Client: The target is a bacterial Dabb family protein, and the binder is an antibody Fv, a heavy and a light variable domain.
Target sequence: MVYHIVMWNFLDSMTEEEKKSAGSRIKEELMAVKEQVKGAISIEVILSPLSSSNMEMALMSSFENEKALKQYQEHPAHLKAADYIRKVTCSRACMDYEI
Starting design, heavy then light: VH: QVQLVESGGGLVQPGGSLRLSCAASGFTIRNSEISWVRQAPGKGLEWVSAISEYTGLEYYADSVKGRFTISRDNSKNTLYLQMNSLRAEDTAVYYCARDNIDNGRREPFAVWGQGTLVTVSS VL: QSALTQPASVSGSPGQSITISCTGTSSEVGGFLGISWYQQHPGKAPKLMIYGNSKRPSGVSNRFSGSKSGNTASLTISGLQAGDEADYYCSSLHLVSDVIVFGTGTKVEIK

Predicted complex (target, then binder):
């Protein structure tokens, strides 16, 4: 099983209301991609981090194997969502691992 | 020094074609968000097209969809705009412009080229 | 393609403050990149003056300030100088279509 974890901060020019709205759109779009990708096991978008966090949004996801992760990342709906995320976020960190 | 230089403009008849080039220096085009923006003589700015540096998806203004194609050549560090089926209303100075993305900031169209003039004369 | 509405011109005397408005629909003004402002002198490429509604790029004078309230963004130029005579454009990312929208442009005149 392959795990895909990504964390972001929103742009520092965004208000809290703008961050909430952008986060909700991102969650909706990423969750919709799951329904279209074979081998996507779990996808969860975290929008309410605890105060000890230095990151504002996270994707917590799992896939059957690396091939399924690649199909998810290359899916047209994911590419569209990734472009939006890129426009409203900064500081991207990613960890992929297998268990 | 970050720089963008447009070329390929000129006089063309309606229905004709031109290819514009945007040569980049001081940064890698592969890692950058760059748009084509045009300005008709005596008029305002109009966004035309962009290609995502991350996904490679192509975005177009409705006024140019189906007629213009954006592309890039990473080996030449150059962005292109192929313009087909040109119309009088496409007459404009064409700029390329790059976003700056740094340290949690996104500065839209922070770097501009000098522009290249396209004249579509009937 | 829609455009954000700006006054055609605004004028002021040297040393005064002026404000340029930029108005649109909630989809046009509410984009999460915020409103950007560009200064363009005749025959020159535009220059980014304000981004994210109110942020200044490095090297832009603090005489330039931006704000947004409701569906109207504003650029204020304080201590007006001859070099401020130019065209000014606002811009945003459209919430729904994800295309860039520019304002109609404002000529600033020093009298």
């Amino acid at each position: 099983m392959v795990y895909h974890i990504v964390m972001w901060n929103f742009l520092d020019s965004m208000t809290e209301e703008e961050k909430k709205s952008a986060g909700s759109r991102i969650k909706e779009e990423l969750m919709a991609v799951k329904e279209q990708v074979k081998g996507a096991i779990s996808i969860e978008v975290i929008l309410s981090p605890l105060s000890s966090s230095n990151m504002e949004m996270a994707l917590m996801s799992s896939f059957e194997n690396e091939k399924a992760l690649k199909q998810y990342q290359e899916h047209p709906a994911h590419l569209k969502a990734a472009d939006y995320i890129r426009k409203v976020t900064c500081s991207r960190a990613c960890m992929d691992y297998e268990i | 020094q970050v720089q963008l230089v447009e070329s390929g403009g000129g006089l063309v008849q309606p229905g004709g074609s031109l290819r514009l080039s945007c040569a980049a220096s001081g940064f890698t085009i592969r890692n950058s968000e760059i748009s084509w923006v045009r300005q008709a003589p005596g008029k305002g700015l109009e966004w035309v097209s962009a290609i995502s540096e991350y996904t490679g998806l192509e975005y177009y203004a409705d006024s140019v969809k189906g007629r213009f194609t954006i592309s890039r050549d990473n080996s030449k560090n150059t962005l292109y705009l192929q313009m087909n089926s040109l119309r009088a209303e496409d007459t404009a100075v064409y700029y390329c412009a790059r976003d700056n993305i740094d340290n949690g900031r996104r500065e839209p169209f922070a770097v501009w080229g000098q522009g290249t003039l396209v004249t579509v004369s009937s | 393609q829609s455009a954000l509405t700006q006054p055609a011109s605004v004028s002021g005397s040297p040393g005064q403050s002026i404000t340029i408005s930029c108005t649109g629909t909630s989809s046009e003004v509410g984009g999460f990149l915020g409103i950007s402002w560009y200064q363009q002198h005749p025959g020159k490429a535009p220059k980014l003056m304000i981004y994210g509604n109110s942020k200044r790029p490095s090297g832009v004078s603090n005489r330039f300030s931006g704000s947004k309230s409701g569906n109207t963004a504003s650029l204020t130029i304080s201590g007006l100088q001859a070099g401020d005579e130019a065209d000014y454009y606002c811009s945003s990312l459209h919430l729904v279509s994800d295309v860039i929208v520019f304002g109609t442009g404002t000529k600033v005149e020093i009298k």
How does this starting design sit on the target?

Consultant: The model gives no placement it can be trusted on, so I can't say which residues meet. Numbers simply run along each chain. Structures and binding effects alike are computed estimates, and only experiments could confirm them.

Client: Step 1 combines heavy Y54I, in CDR-H2, with light N53Y, in CDR-L2. What did the old residues touch, and what happens?

Consultant: Their contacts are unknown, for want of a reliable placement. The pair is predicted to bind worse, so the reference stays as it was. The variant has no dependable placement either, so no contact explains the result. All that can be said is that an aromatic ring leaves the heavy chain and another arrives on the light chain.

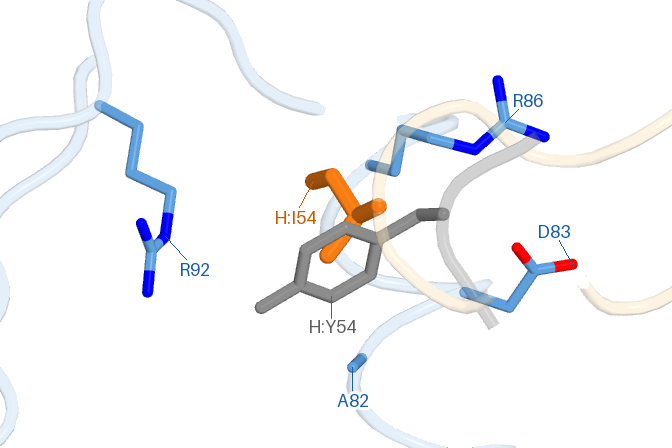
Heavy Y54I, with the old side chain in gray, the new one in orange and target Ala82, Asp83, Arg86 and Arg92 in blue. These views use one predicted model apiece and draw its polar contacts as dashes; only those that persist from model to model count as bonds in the text.

Client: Step 2 is a single mutation, heavy G104N, in the middle of CDR-H3. Does a side chain there matter?

Consultant: Gly104 has no side chain, and its surroundings are uncertain. With asparagine the modelled interface improves, and G104N enters the reference. Asn104 only grazes target Asp12 and Ser91, both in loops. Its polar side chain probably suits these polar neighbours, though such light contact is thin evidence.

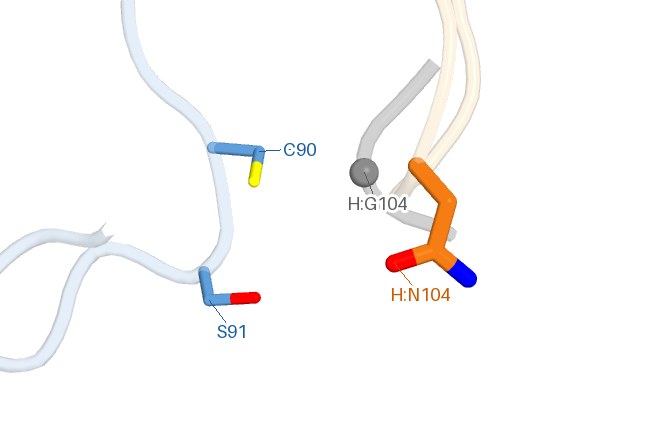
Heavy G104N beside target Cys90 and Ser91.

Client: Step 3 changes both sides of that asparagine: heavy I101R and heavy R105D. Ile101 just brushes target Arg86, and Arg105 has no steady contact. Isn't an arginine facing an arginine a risk?

Consultant: The predicted effect is strongly positive, and both mutations are carried forward. Arg101 does sit near the like charge of target Arg86, but its side chain hydrogen-bonds to the backbone of Arg86 and Thr89 and lies against Arg86. Asp105 packs on target Asp12 and Ser13 and hydrogen-bonds to Ser13, side chain and backbone. Heavy Arg106 also gains contacts with target Leu11 and Lys87. Long or charged polar side chains probably suit the exposed backbone here, but the two mutations aren't separated.

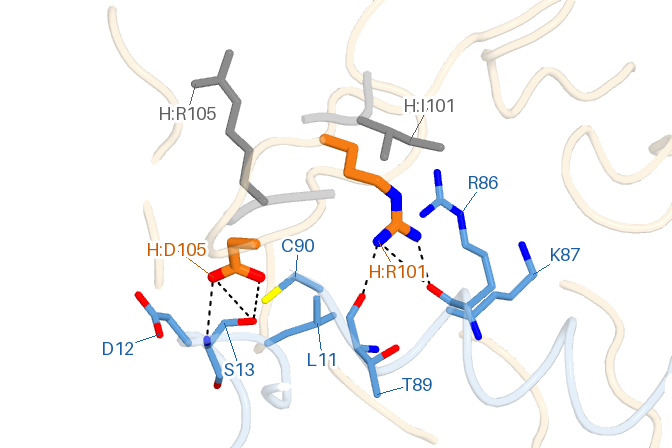
Heavy I101R and R105D among target Leu11, Asp12, Ser13, Arg86, Lys87, Thr89 and Cys90.

Client: Step 4 trims one side chain and enlarges another: heavy L57V in CDR-H2 and light L93F in CDR-L3. What were the leucines doing?

Consultant: Heavy Leu57 packs on target Leu79 and Lys80, on a helix, and light Leu93 packs on target Lys87. Together the changes are predicted to bind worse, and the reference is kept. Val57 holds Leu79 but loses Lys80, while Phe93 keeps Lys87 and adds Tyr84. The shorter valine may be the weak point, though the pair can't settle it.

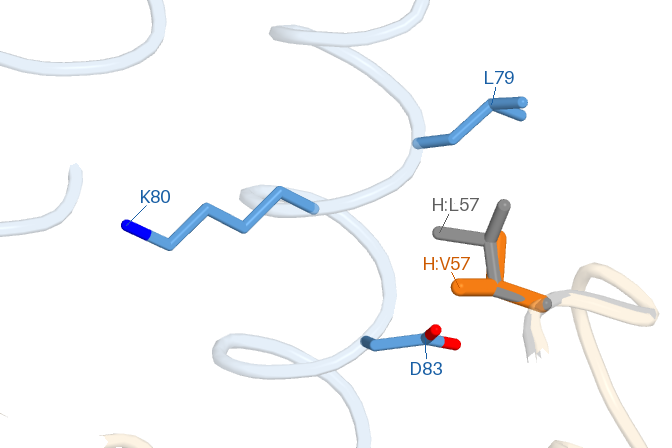
Heavy L57V near target Leu79, Lys80 and Asp83.

Client: Step 5 makes four mutations: heavy R101F and D105E, light N53T and L93F. The two heavy residues hold the contacts from step 3, light Asn53 hydrogen-bonds to target Glu18, and light Leu93 packs on Lys87. How does the set fare?

Consultant: The modelled interface deteriorates badly, and none of the four is kept. Phe101 packs on target Cys90 but loses the hydrogen bonds to the Arg86 and Thr89 backbone. Glu105 still bonds to Ser13, now with its negative charge near that of Asp12. Thr53 loses Glu18, and Phe93 again adds Tyr84. A likely contributor is that phenylalanine's side chain can't hydrogen-bond as arginine's does, but four changes at once leave the blame shared.

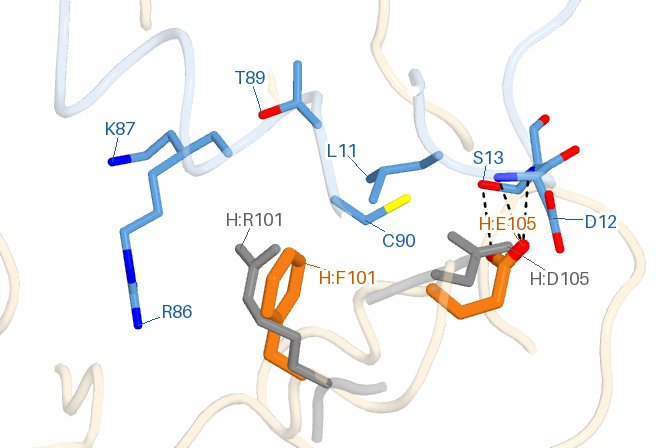
Heavy R101F and D105E among target Leu11, Asp12, Ser13, Arg86, Lys87, Thr89 and Cys90.

Client: Step 6 tries a small polar residue at the same heavy position, R101S, along with light G52H in CDR-L2. Gly52 hardly meets target Ser13. Could the histidine make up for a lost arginine?

Consultant: The predicted effect is strongly negative, so the reference doesn't change. His52 does gain hydrogen bonds to target Ser13 and Glu18 and packs on Met14, yet Ser101 touches nothing steadily. Light Lys68 also loses its salt bridge with Glu18. Serine is polar but probably too short to replace arginine's contacts, although the two mutations were tested only together.

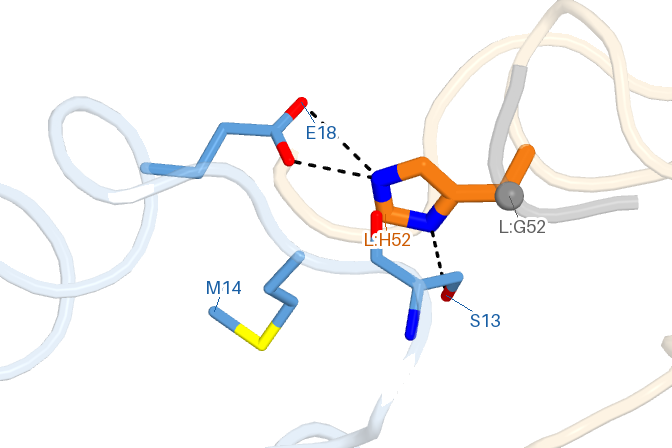
Light G52H near target Ser13, Met14 and Glu18.

Client: Step 7 returns to heavy position 54 with Y54Q and adds light Y51Q, in the framework. What does Tyr54 do now that there is a placement to read?

Consultant: It packs on target Ala82 and Arg86 and hydrogen-bonds to Arg92, while light Tyr51 has no steady contact. The double mutant is predicted to bind far worse and is dropped. Gln54 keeps only the packing on Arg86, even though heavy Glu33 gains a salt bridge with that arginine. Losing the broad aromatic ring at 54 is the likelier cause, since light position 51 is idle before and after.

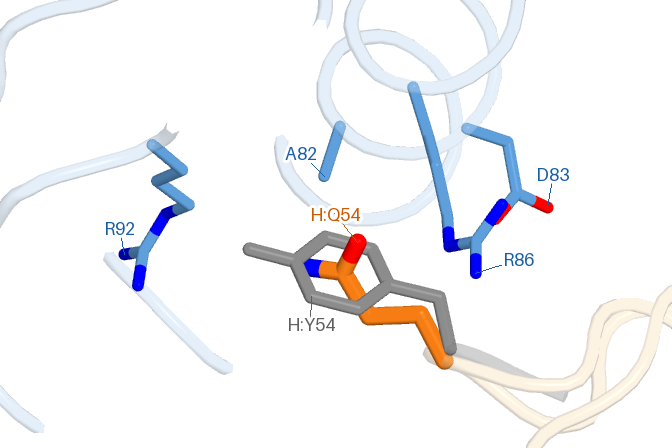
Heavy Y54Q near target Ala82, Asp83, Arg86 and Arg92.

Client: Step 8 is light I100Y alone, near the end of CDR-L3. Ile100 has no steady target contact. Does a tyrosine find one?

Consultant: It doesn't, and the predicted binding is essentially unchanged, so Ile100 stays in the reference. Elsewhere, heavy Arg106 now packs on target Lys87, and the backbone of light Asp98 hydrogen-bonds to the same lysine. A position that doesn't reach the target probably has little direct say in binding.

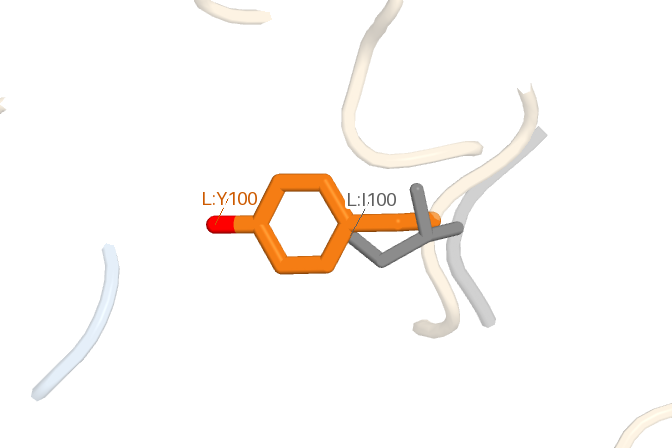
Light I100Y, with no target residue close enough to be drawn.

Client: Step 9 is heavy R106Y, also alone. Arg106 packs on target Leu11 and hydrogen-bonds to the backbone of Lys87, but sits near that lysine's like charge. Does removing the charge help?

Consultant: The modelled interface deteriorates, and Arg106 stays. Tyr106 packs on Lys87 but gives up Leu11 and the backbone hydrogen bond. Light Phe32 and Leu33 pick up new packing, while heavy Asp105 loses its hold on Ser13 and light Lys68 its salt bridge with Glu18. Arginine's hydrogen bond seems to be worth more than relief from the like charge.

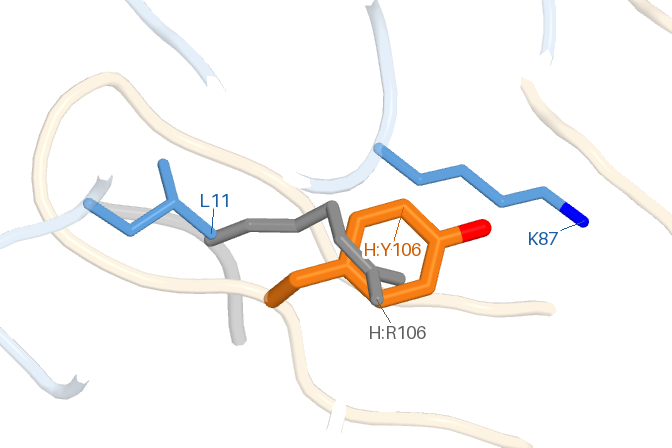
Heavy R106Y beside target Leu11 and Lys87.

Client: Step 10 puts four mutations in the light chain: F32Y, N53A, H94D and I100Y. Only Asn53 has a steady contact, its hydrogen bond to target Glu18, and alanine can't make that. What does the model say?

Consultant: The set is predicted to bind better, and all four mutations join the reference. None of the new side chains touches the target steadily, and the bond to Glu18 is indeed gone. Arg106 packs on Lys87 and light Asp98 bonds to it, but both changes also came with I100Y alone, which made no difference. The contacts therefore don't explain the gain, and no single mutation can be credited.

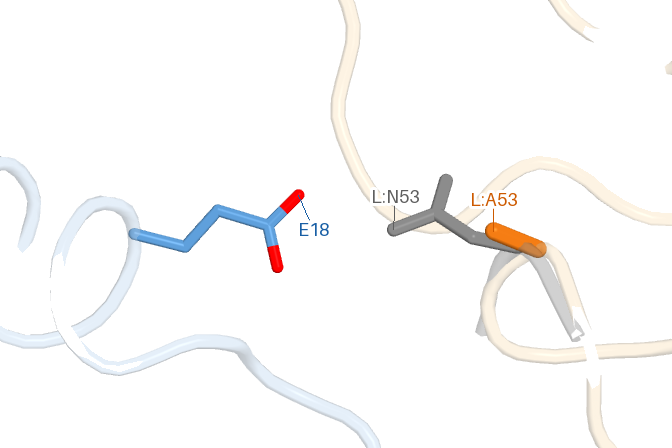
Light N53A near target Glu18.

Client: Step 11 repeats heavy R106Y on this new background and adds heavy N103D. Arg106 now packs on both Leu11 and Lys87 and keeps its backbone hydrogen bond, while Asn103 barely meets target Asp12. Is tyrosine better tolerated here?

Consultant: No, the predicted effect is again negative, and neither mutation is adopted. Tyr106 keeps Lys87 but loses Leu11 and the hydrogen bond, as it did alone. Asp103 packs on target Cys90, and heavy Glu33 gains a salt bridge with Lys87, yet Asp105 loses contacts with Asp12 and Ser13. The loss of arginine's hydrogen bond is the likely common factor, with N103D's share unknown.

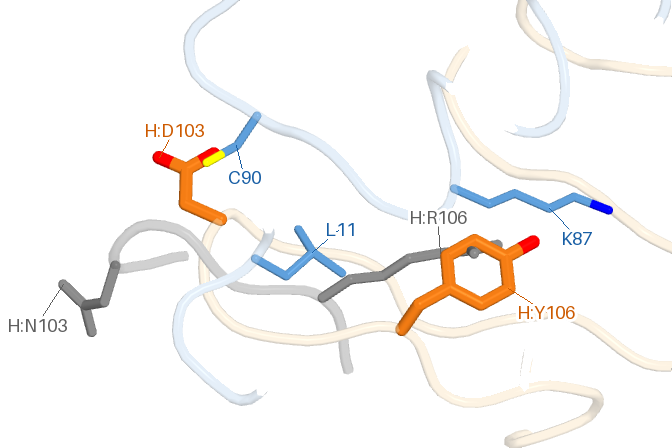
Heavy R106Y and N103D near target Leu11, Lys87 and Cys90.

Client: Step 12 keeps heavy N103D but pairs it with light L95S, in CDR-L3. Leu95 packs on target Tyr84, and its backbone hydrogen-bonds to Arg25. Which of those survives?

Consultant: The backbone bond survives and the packing doesn't. The pair is predicted to bind worse, leaving the reference in place. Asp103 gains a backbone hydrogen bond to target Ser91, but heavy Asn104 loses Cys90 and light Asp98 loses its bond to Lys87. Serine is probably too small and polar to replace leucine against the tyrosine, though N103D may share the blame.

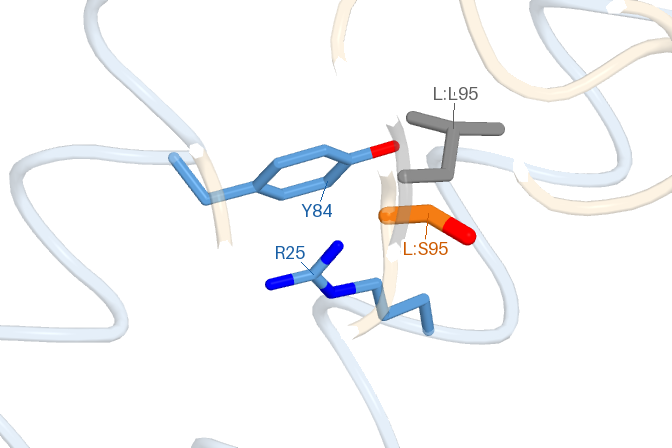
Light L95S near target Arg25 and Tyr84.

Client: Step 13 joins two mutations already seen in other pairs, heavy L57V and light L95S. Leu57 still packs on Leu79 and Lys80, and Leu95 on Tyr84. How do they do together?

Consultant: The modelled interface deteriorates greatly, and both leucines stay. Val57 again loses Lys80, and Ser95 again loses Tyr84. Heavy Arg106 also drops its hydrogen bond to the Lys87 backbone. Less nonpolar surface at two places is a plausible reason, but the pair doesn't show which matters more.

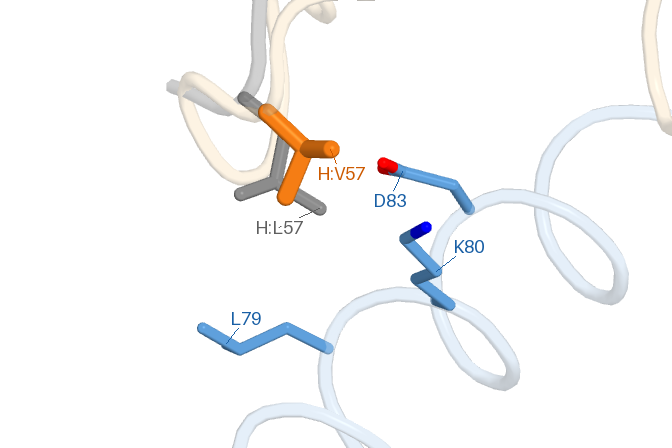
Heavy L57V near target Leu79, Lys80 and Asp83.

Client: Step 14 tests heavy position 57 by itself, with L57D. Target Lys80 is close by. Could an acid pair with it?

Consultant: The predicted effect is strongly negative, and the reference is untouched. The model no longer offers a placement it can stand behind, so no new contacts can be read. An acid probably can't replace leucine's nonpolar packing on Leu79, and target Asp83 nearby carries the same charge.

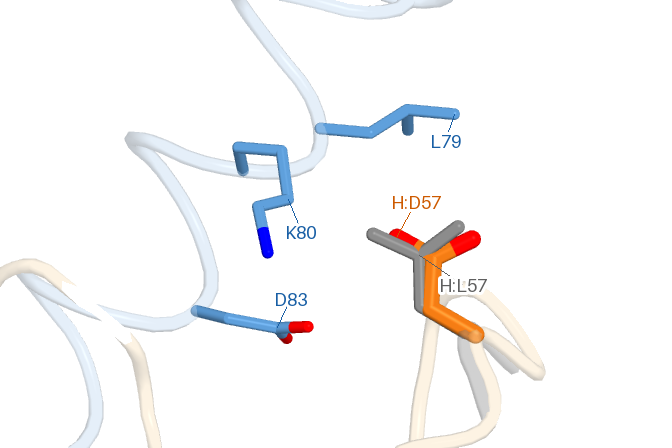
Heavy L57D laid onto the earlier design's pose, with target Leu79, Lys80 and Asp83.

Client: Step 15 spreads four mutations over the heavy chain: N31D, S52N, L57S and R106D. Asn31 barely reaches Arg86, Ser52 hydrogen-bonds to target Asp83, and Leu57 and Arg106 hold their usual contacts. What follows?

Consultant: The set is predicted to bind far worse, and nothing is carried forward. Asn52 keeps Asp83 and packs on it, and Ser57 also bonds to Asp83, but without leucine's packing. Asp106 retains Leu11 and loses Lys87. Swapping the large side chains at 57 and 106 for small ones probably costs more than the new polar contacts return, though the four aren't separated.

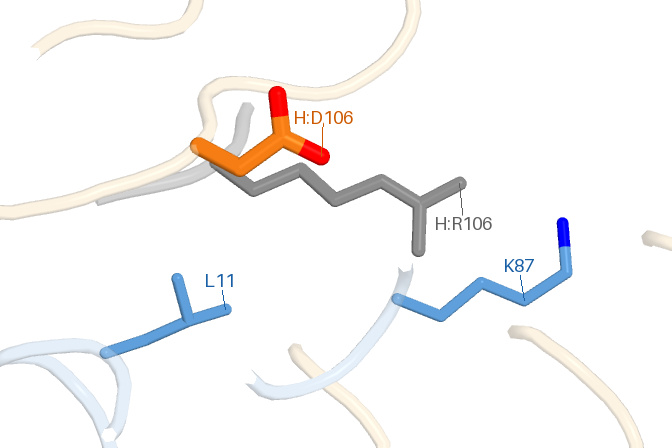
Heavy R106D near target Leu11 and Lys87.

Client: Step 16 is another heavy-chain set: S52P, L57I, N103H and R106H. The old contacts are those just described, with Asn103 only grazing Asp12. Are these gentler replacements accepted?

Consultant: They aren't: the modelled interface deteriorates sharply, and the reference stands. Pro52 packs on Arg86 but loses the hydrogen bond to Asp83. Ile57 keeps Leu79 without Lys80, His103 gains a backbone bond to Ser91, and His106 scarcely meets Leu11. Tyr54 also loses its bond to Arg92. Proline's side chain can't hydrogen-bond as serine's does, which may contribute, but no one mutation can be singled out.

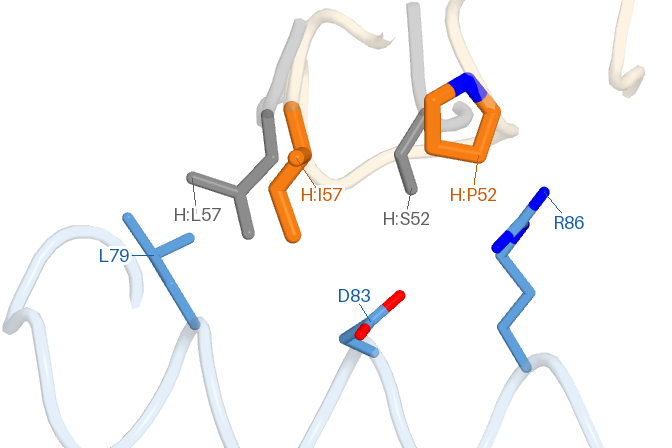
Heavy L57I and S52P, with the old binder laid onto the new pose, near target Leu79, Asp83 and Arg86.

Client: Which design stands at the end?

Consultant: The reference from step 10, with heavy G104N, I101R and R105D and light F32Y, N53A, H94D and I100Y. It is predicted to bind far better than the start, with a placement the model is now sure of.
Final design, heavy then light: VH: QVQLVESGGGLVQPGGSLRLSCAASGFTIRNSEISWVRQAPGKGLEWVSAISEYTGLEYYADSVKGRFTISRDNSKNTLYLQMNSLRAEDTAVYYCARDNRDNNDREPFAVWGQGTLVTVSS VL: QSALTQPASVSGSPGQSITISCTGTSSEVGGYLGISWYQQHPGKAPKLMIYGASKRPSGVSNRFSGSKSGNTASLTISGLQAGDEADYYCSSLDLVSDVYVFGTGTKVEIK

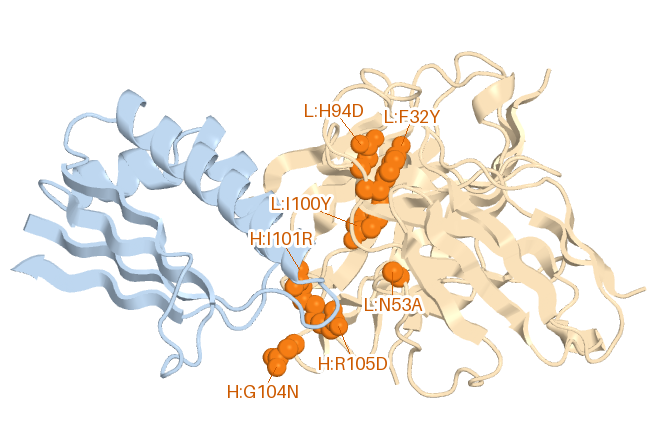
The whole final complex, target pale blue and binder pale orange, with the side chains that differ from the start as orange spheres.

Client: So what does this target want from a binder?

Consultant: The predictions favor a heavy chain that does most of the work. In CDR-H3, they favor arginine at 101 and 106, whose side chains hydrogen-bond to the target's backbone around Arg86, Lys87 and Thr89 despite the like charges. Tyrosine at 106 is worse even alone; phenylalanine and serine at 101 fail only in combinations. Asparagine at 104 beats glycine by itself, and aspartate at 105 suits Ser13.

In CDR-H2, position 57 wants leucine against Leu79 and Lys80. Aspartate fails there alone, while valine, isoleucine and serine appear only in losing sets. Tyrosine at 54 looks valuable beside Ala82, Arg86 and Arg92, and serine at 52 bonds to Asp83, again with evidence only from combined mutations. Heavy Glu53 forms a salt bridge with Arg86 but was never varied.

On the light chain, Leu95 appears to want nonpolar bulk against Tyr84, while position 100 tolerates isoleucine or tyrosine. The things to avoid are an acid at heavy 57, trading away arginine at 106, and counting contacts as proof: step 10 improves the prediction while losing one.